Designing a minibinder against an actinomycete UPF0311 protein

The target is UPF0311 protein SAMN05443637_111169, from Actinomycetes: MTPATTTMASPAPLEGTDLEYLCAIEAHFGDVVTAPTPTGTRMLFPVTHGSVTGPRLAGRIVPGSIDWVTVGADGVGRIDVHALVETQDGARIELTATGRAVLGERTTAFLAGEEVLGRDAYLRISPLFQTSDARYAWLNEIVAVARCDLSPARIRYQVSRVR

The starting binder has 63 residues: NDEAREFLRELLERLEDGEMSYDEAVEEVEKSGFSPREKSKILQALYIFYYIFNPGFRRRRRR

The predicted pose of the binder on its target:
Amino acid sequence: MTPATTTMASPAPLEGTDLEYLCAIEAHFGDVVTAPTPTGTRMLFPVTHGSVTGPRLAGRIVPGSIDWVTVGADGVGRIDVHALVETQDGARIELTATGRAVLGERTTAFLAGEEVLGRDAYLRISPLFQTSDARYAWLNEIVAVARCDLSPARIRYQVSRVR
Amino acid sequence: NDEAREFLRELLERLEDGEMSYDEAVEEVEKSGFSPREKSKILQALYIFYYIFNPGFRRRRRR
């Protein structure tokens, strides 16, 4: 018996993730609230107002929406967004997101009120949408990603759906 | 407020460099001429910096 000389070739790379621009979101924060938790100190960023702008989705962020950020002992901010979007044509769309904020050496500038750009620090979120409005039901079927620009006063990000 | 932001930036830098203790920074804020609302925001930023983002690192940093 002669073993077949079959070398396993390195797997070809999978096709890359393809992204399509969906909308831009800007949310403005009120006063930050902090609370200790067993997993770290939580910072709560209540949204006072905000906008959603895009070719298929446009509206505002309803007050009562909030971004939670929990910073662990490792200095990593763990983002958890709970927001409601009211579209220009009256639909209500739930927006949730998880993400990571790693400010590193930009922490003092951020705390002093400066905006940190997502090209200069790792500031990434994964938005999900949910709605019972038939006009926007296609949002229930997508996952998305965004790079964020962040200051203590606001967050801005462009949402791209994963094709 | 530009004045409050620059004041806070200077305090954060002195804390980071080990040139000022946390208690000293709080005292500087309390005796400043800023409004109570401005002081509250500055104090919150100091707390977040010192206790949340890496207090041991900041105390040990020296030039």
């Amino acid at each position: 018996m002669t073993p077949a000389t079959t070398t396993m070739a390195s797997p070809a790379p999978l096709e890359g993730t393809d992204l399509e621009y969906l909308c831009a979101i800007e949310a403005h924060f009120g006063d930050v609230v902090t609370a200790p938790t067993p997993t770290g100190t939580r910072m709560l960023f209540p949204v006072t107002h905000g906008s959603v702008t895009g070719p298929r989705l446009a509206g505002r962020i309803v007050p009562g929406s909030i971004d939670w950020v929990t910073v662990g002992a490792d200095g990593v901010g763990r983002i958890d967004v709970h927001a409601l979007v009211e579209t220009q044509d009256g639909a209500r769309i739930e927006l949730t997101a998880t993400g990571r904020a790693v400010l590193g050496e930009r922490t003092t500038a951020f705390l002093a009120g400066e905006e940190v750009l997502g090209r200069d620090a790792y500031l990434r979120i994964s938005p999900l949408f949910q709605t019972s409005d038939a006009r926007y039901a296609w949002l229930n079927e997508i996952v998305a990603v965004a790079r964020c620009d962040l200051s203590p006063a606001r967050i801005r990000y462009q949402v791209s759906r994963v094709r | 407020n530009d004045e409050a932001r620059e004041f806070l930036r200077e305090l954060l830098e002195r804390l980071e460099d080990g040139e000022m203790s946390y208690d000293e920074a709080v005292e500087e804020v309390e005796k400043s001429g800023f409004s109570p609302r401005e002081k509250s925001k500055i104090l919150q930023a100091l707390y977040i910096f010192y206790y949340i983002f890496n207090p041991g690192f900041r105390r040990r940093r020296r030039r």

The site includes a helical stretch of the target (Thr107 to Ala112), strand residues such as Thr34, Thr41, Met43 and Val71, and neighbouring loops. Nothing here is measured: structures and binding effects are all computed predictions.

Substituted residues are always the binder's, and the residues they touch are the target's. Each mutant is made from and compared with the working design, the best so far, which stays unless a mutant is said to replace it.

Problem. The starting binder has no reliably modelled position on the target. Explain briefly how Ala4 to Arg, Leu8 to Thr, Arg9 to His and Pro55 to Asp change binding.

Solution. They greatly boost predicted binding, and this becomes the working design. His9 hydrogen-bonds to Thr108 and lies against Ala109 and Ala112. Thr8 also meets Ala112, Arg4 grazes it, and Asp55 has no lasting contact. The binder's first helix plausibly now fits the target's helix, though no substitution can claim sole credit.

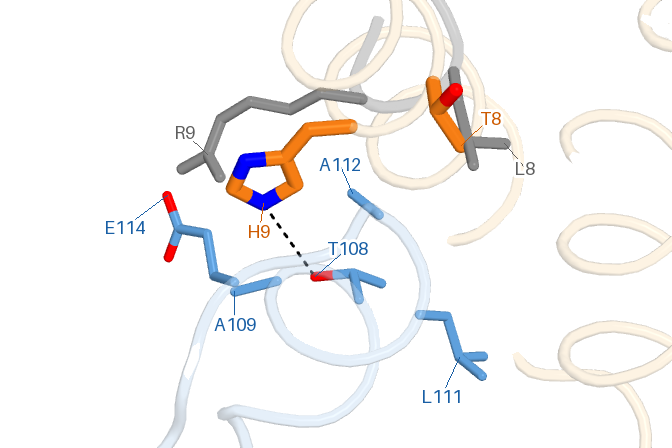
Arg9 to His and Leu8 to Thr by target Thr108 and Ala112, with old side chains gray, new ones orange and target residues blue. These views use one predicted model apiece and draw its polar contacts as dashes; the description keeps to bonds found in a majority of the models.

Problem. Ile52 rests on target Thr41, Met43 and Val71; Gly18 and Gly56 have no partner. Would Gly18 to Glu, Ile52 to Val and Gly56 to Ala help or hurt?

Solution. They are predicted to help, and all are kept. Val52 retains Thr41 and Val71, Ala56 brushes the loop around Asp74, and Glu18 stays free. Alanine may steady the third helix better than glycine.

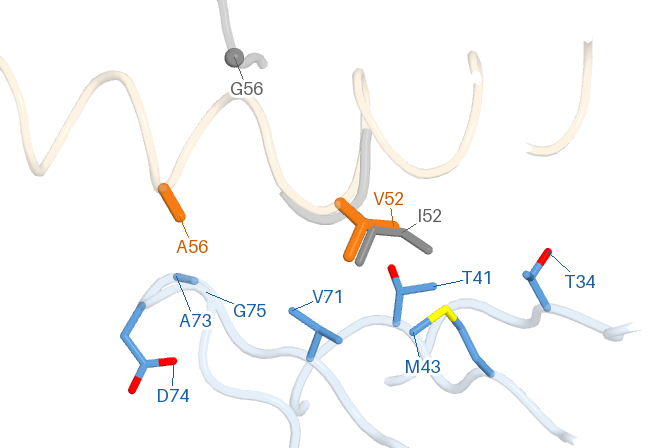
Ile52 to Val and Gly56 to Ala near target Thr41, Val71 and Asp74.

Problem. Thr8 and His9 hold the target's helix, Tyr47 grazes Thr34, and Phe53 covers Val71, Thr107 and Leu111. How do Thr8 to Phe, His9 to Phe, Tyr47 to Thr and Phe53 to Ser affect the bound state?

Solution. The modelled bound state is strongly destabilised, with no dependable placement. Phenylalanine cannot make His9's hydrogen bond, and serine probably leaves a hydrophobic patch uncovered.

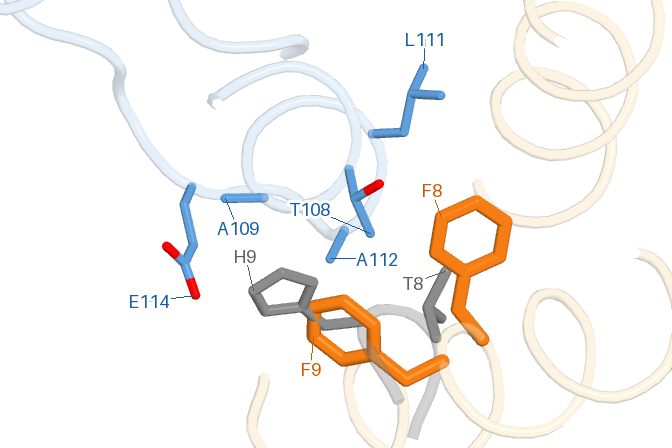
His9 to Phe and Thr8 to Phe by target Thr108 and Ala112.

Problem. Gln44 hydrogen-bonds to the target's Val32 backbone; Asp2 and Glu6 make no contact. How do Asp2 to Arg, Glu6 to Lys and Gln44 to Lys change binding?

Solution. They leave predicted binding about as is. Lys44, also a donor, keeps the bond and leans on Val32, while Arg2 and Lys6 find no partner.

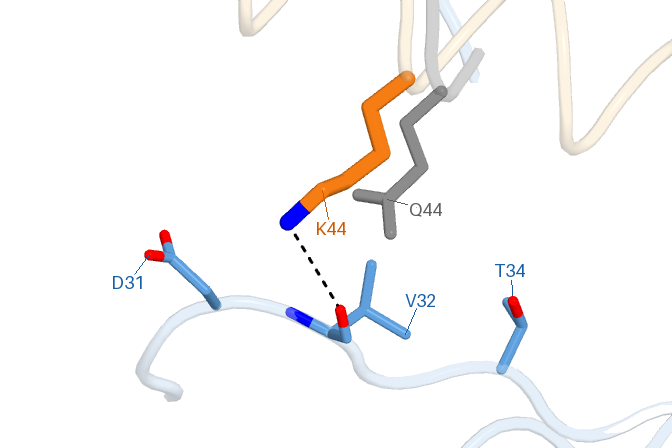
Gln44 to Lys beside target Val32.

Problem. His9, Leu12 and, lightly, Glu13 touch target Thr108, while Gln44 bonds to Val32. Would His9 to Glu, Leu12 to Ala, Glu13 to Leu and Gln44 to Glu help or hurt?

Solution. They hurt badly in the prediction, leaving the binder's position uncertain. Alanine offers little packing, and the new glutamates may be repelled by target Glu114 and Asp31.

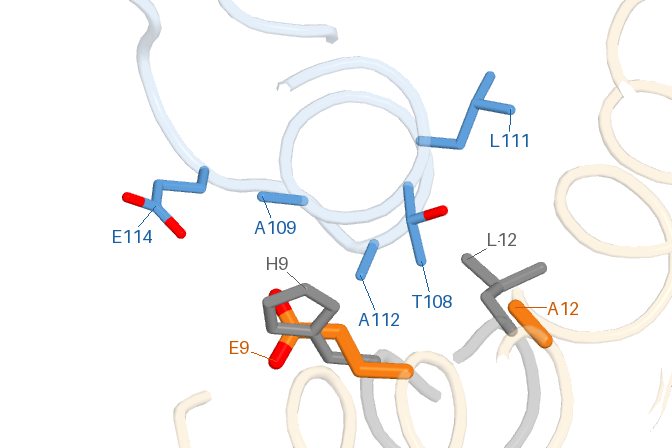
His9 to Glu and Leu12 to Ala near target Thr108 and Leu111.

Problem. His9 bonds to target Thr108, Gln44 bonds to Val32, and Lys41 skims Asp31. Characterise the impact of His9 to Lys, Lys41 to Tyr and Gln44 to Met.

Solution. The computed complex is much less stable. Lys9 forms a salt bridge with Glu114, and Tyr41 bonds to the Leu111 backbone, but Met44 only grazes Val32. The new links apparently cannot replace the lost hydrogen bonds and histidine packing.

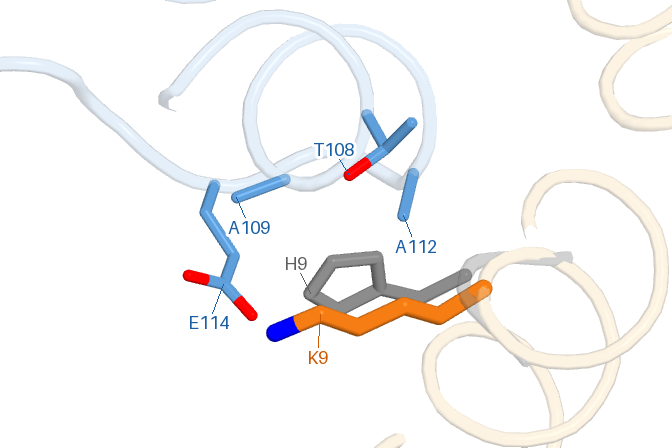
His9 to Lys near target Thr108 and Glu114.

Problem. Arg37 forms a salt bridge with target Asp31, Ala45 sits on Leu111, and Arg60 brushes Asp74. What do Arg37 to Tyr, Ala45 to Trp and Arg60 to His do to binding?

Solution. They sharply erode predicted binding, and no clear docking remains. Tryptophan probably overfills the space beside Leu111, and tyrosine cannot form the salt bridge.

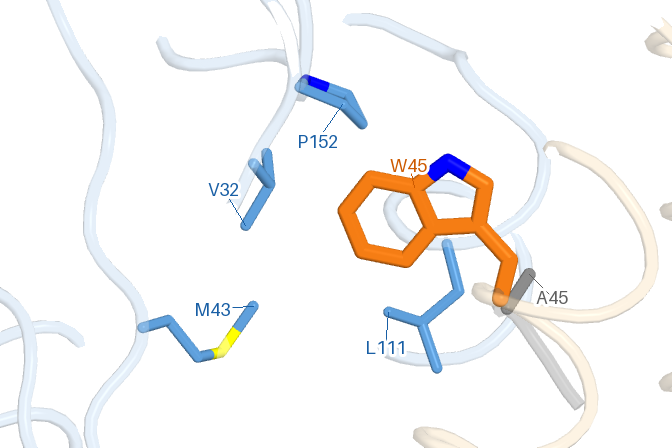
Ala45 to Trp beside target Leu111.

Problem. Arg5 skims target Ala112 and Gly113; Ile48 lies on Thr34, Met43 and Leu111. Would Arg5 to Tyr and Ile48 to Met help or hurt?

Solution. Neither, really, in the model. Methionine, similarly hydrophobic, covers the same residues. Tyr5 meets Ala112 and bonds to Glu114, without evident benefit.

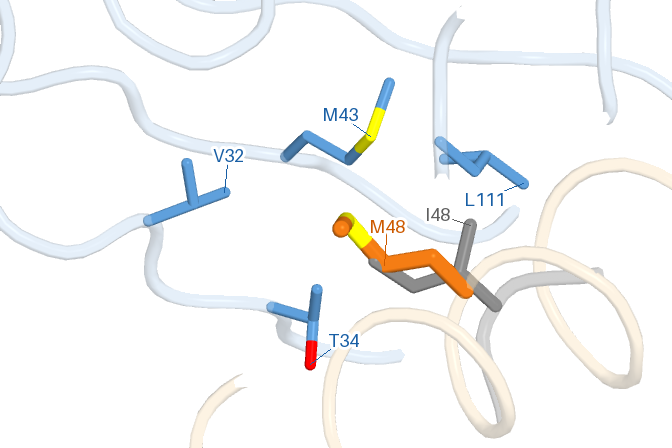
Ile48 to Met among target Thr34, Met43 and Leu111.

Problem. Thr8 rests on target Ala112, and Phe57 on Thr107. How would you characterise Thr8 to Met with Phe57 to Ser?

Solution. The predicted bound state is greatly destabilised. Met8 still meets Ala112, but Ser57 lets go, and His9 loses Thr108 and Ala109. The longer methionine may push its neighbour out of place.

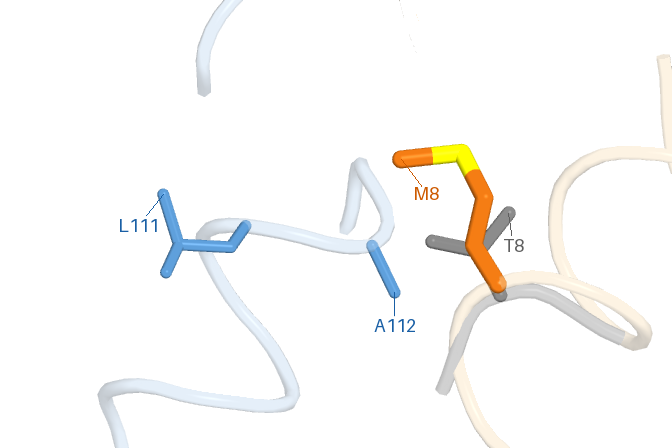
Thr8 to Met by target Leu111 and Ala112.

Problem. Gln44 bonds to target Val32, Phe57 rests on Thr107, and Arg58 is free. Explain how Gln44 to Lys, Phe57 to Leu and Arg58 to Gln change binding.

Solution. They boost predicted binding, giving a new working design. Lys44 keeps the bond, Leu57 reaches both Gly104 and Thr107, and Gln58 stays free. Elsewhere, His9 gains a hydrogen bond to Glu114, and Arg59 one to the Ala73 backbone. Lys44 was earlier part of a neutral mutant, so leucine's fit is a plausible, unproven contributor.

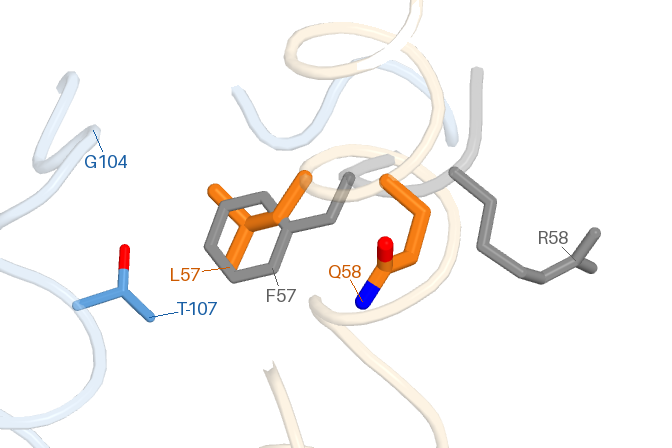
Phe57 to Leu and Arg58 to Gln near target Gly104 and Thr107.

Problem. Thr8 meets target Ala112, Glu13 bonds to Thr108, Phe49 covers Thr108 and Leu111, and Arg59 bonds to Ala73. Would Thr8 to Val, Glu13 to Ser, Phe49 to Ala and Arg59 to Lys help or hurt?

Solution. They are expected to hurt greatly, and the model finds no convincing arrangement. Removing the Phe49 ring likely opens a central cavity, though the other substitutions may contribute.

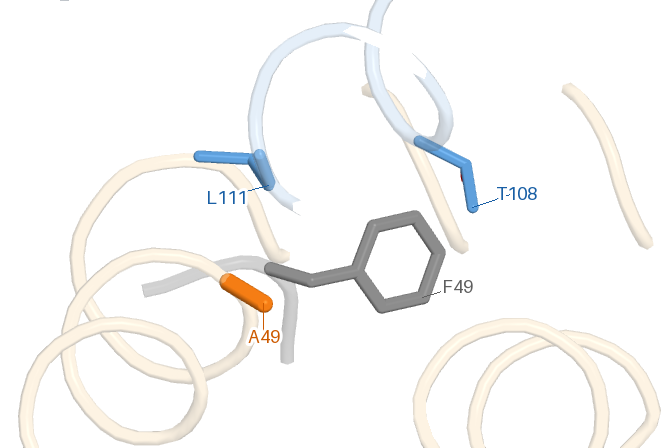
Phe49 to Ala by target Thr108 and Leu111.

Problem. Arg4 grazes target Ala112, Ala45 sits on Leu111, and Arg60 bonds to the Asp74 backbone. How do Arg4 to Gln, Ala45 to Gln and Arg60 to Gly affect the bound state?

Solution. It is heavily destabilised in the model. Gln45 touches Leu111 and bonds to its backbone, but Gln4 and Gly60 make no contact. Position 45 may be crowded, and glycine may fray the helix.

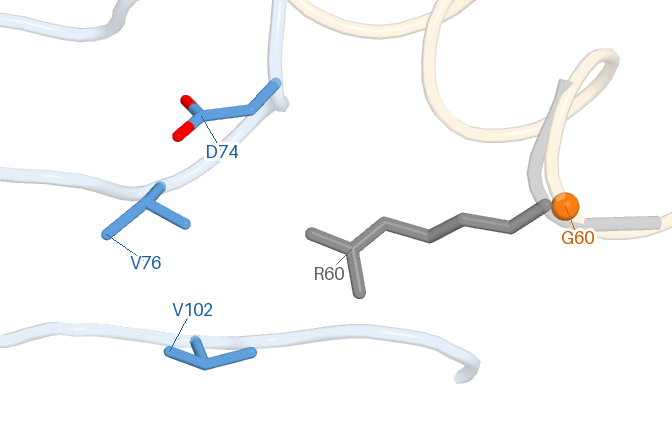
Arg60 to Gly near target Asp74.

Problem. Leu12 lies on target Thr108 and Leu111, and Glu13 bonds to Thr108. How do Leu12 to Ala and Glu13 to Leu alone change binding?

Solution. They severely erode predicted binding, leaving no settled position. This pair suffices without the earlier glutamate substitutions, presumably by removing both packing and a hydrogen bond around Thr108.

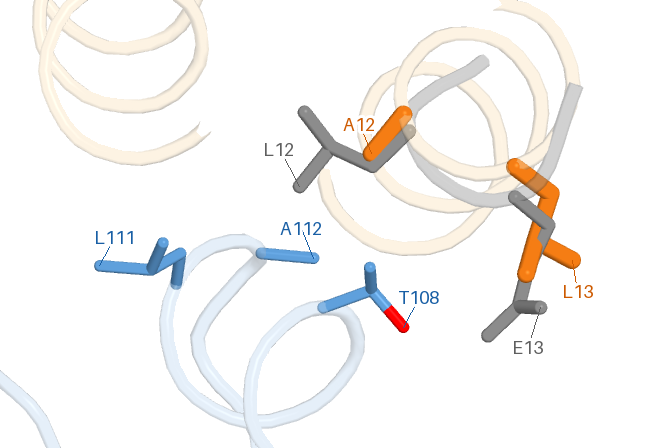
Leu12 to Ala and Glu13 to Leu near target Thr108 and Leu111.

Problem. Leu12 and Phe53 both touch target Leu111, and Lys44 bonds to Val32. Would Leu12 to Gln, Lys44 to Arg and Phe53 to Tyr help or hurt?

Solution. They hurt greatly in the prediction, and docking becomes unreliable. Burying a polar amide and a hydroxyl on this hydrophobic surface is probably costly.

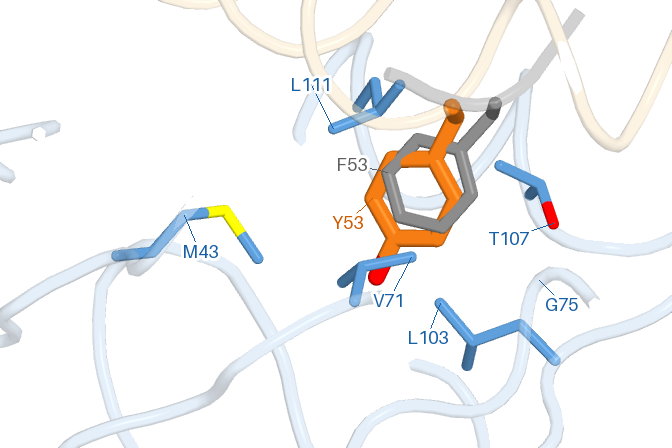
Phe53 to Tyr among target Val71, Thr107 and Leu111.

Problem. His9 bonds to target Thr108 and Glu114, Glu16 brushes Thr108, and Ala56 rests on Asp74. Characterise the impact of His9 to Leu, Glu16 to Thr and Ala56 to Asn.

Solution. The modelled complex is strongly destabilised. Leu9 packs but cannot hydrogen-bond, and Thr16 still only brushes Thr108. Asn56 bonds to the Ala73 backbone while Arg59 and Arg60 lose their backbone bonds. A new salt bridge from Arg5 to Glu114 apparently cannot compensate.

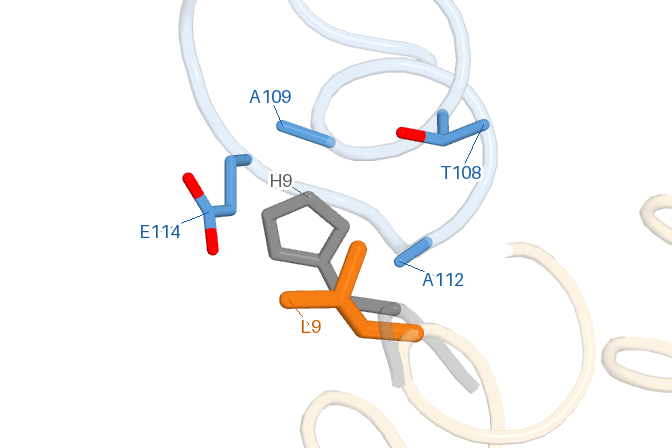
His9 to Leu near target Thr108, Ala112 and Glu114.

Problem. Glu16 brushes target Thr108, and Val29 has no partner. Explain how Glu16 to Leu and Val29 to Ala change binding.

Solution. They boost predicted binding and enter the working design. Leu16 settles on Thr108, while Ala29 stays clear. Lys44 now leans on Val32, and Arg61 forms a salt bridge with Glu105. Leucine likely extends the hydrophobic cover, though Ala29 could act indirectly.

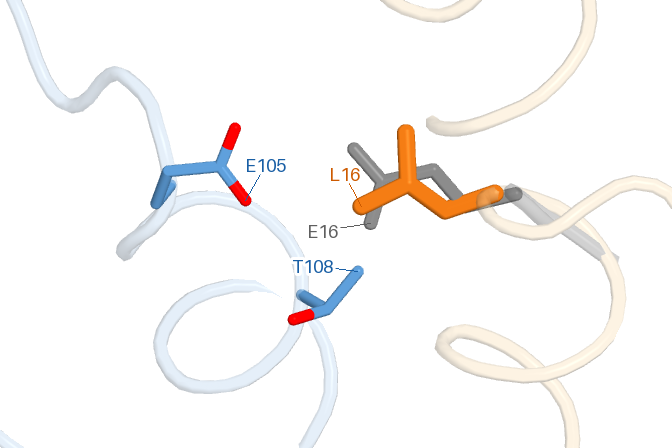
Glu16 to Leu by target Glu105 and Thr108.

Problem. Phe53 and Leu57 share target Thr107, Arg59 bonds to Ala73, and Arg61 pairs with Glu105. Would Phe53 to Tyr, Leu57 to His, Arg59 to Pro and Arg61 to Tyr help or hurt?

Solution. They are predicted to hurt badly, and the binder shifts. Tyr53 keeps the old ring's contacts and adds Met43, but the other new residues detach, as does Leu16. Proline probably disrupts the helix end.

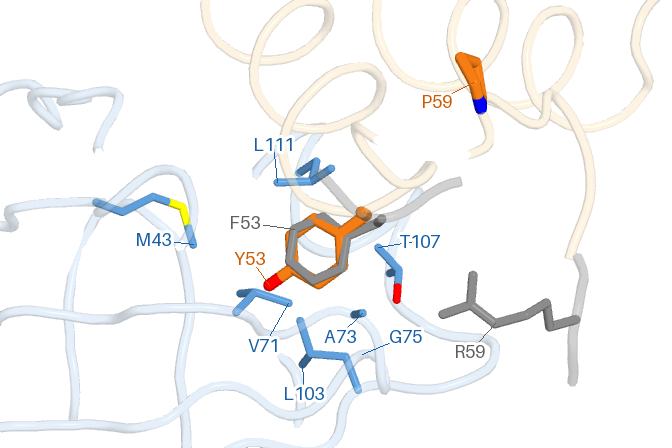
Phe53 to Tyr and Arg59 to Pro near target Val71, Ala73 and Thr107.

Problem. Arg5 skims target Ala112, Leu12 lies along the same helix, and Val52 covers Thr41 and Val71. How do Arg5 to Asn, Leu12 to Gln and Val52 to Ile affect the bound state?

Solution. It is greatly destabilised in the prediction, with no trustworthy placement. An earlier design docked with Ile52, so suspicion falls more on polar Gln12.

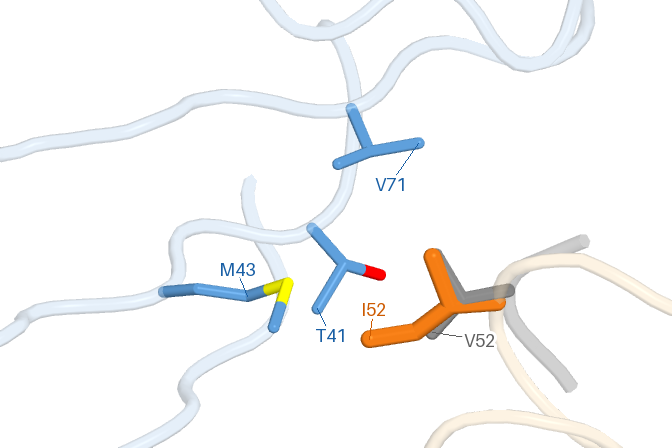
Val52 to Ile among target Thr41, Met43 and Val71.

Problem. Glu10 and Tyr50 have no lasting target contact. How do Glu10 to Ala and Tyr50 to Asn change binding?

Solution. They leave predicted binding about as is, and neither new residue engages the target. The links from His9 to Glu114 and Arg61 to Glu105 lapse, suggesting that these are dispensable.

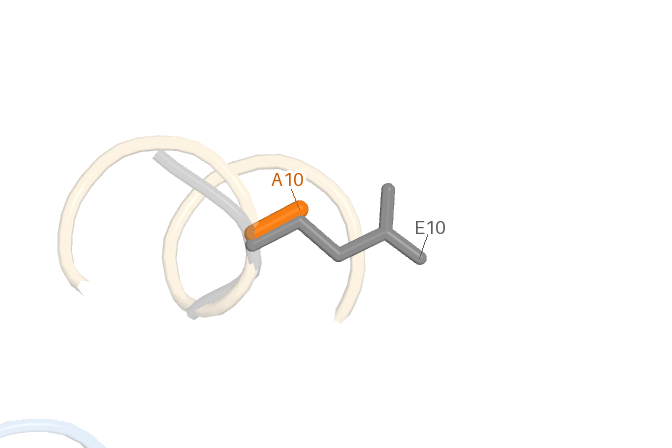
Glu10 to Ala, with no target residue close enough to draw.

The best design overall is the mutant that introduced Leu16 and Ala29, confidently placed and predicted to bind far better than the start: NDERREFTHELLERLLDEEMSYDEAVEEAEKSGFSPREKSKILKALYIFYYVFNDALQRRRRR

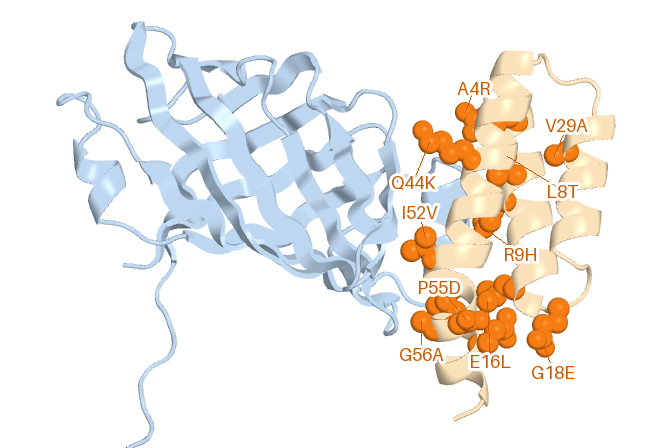
The final complex, with the target pale blue, the binder pale orange and side chains that differ from the start as orange spheres.

The predictions favor two binder helices gripping the target around Thr108, Leu111 and Ala112. The first helix offers a compact Thr8, hydrogen bonds to Thr108 from His9 and Glu13, and hydrophobic Leu12 and Leu16. The third offers small alanines at 45 and 56, isoleucine or methionine at 48, phenylalanines at 49 and 53, and aliphatic Val52 and Leu57. At the edges, glutamine or lysine at 44 bonds to the target's Val32 backbone, and arginines in the tail reach its loops.

The predictions argue against replacing His9, enlarging Ala45, shrinking the hydrophobic residues or making them polar, and putting glycine or proline in the tail. Extra peripheral bonds do not appear to repay damage to the centre. Since every mutant combines substitutions, these preferences remain inferences.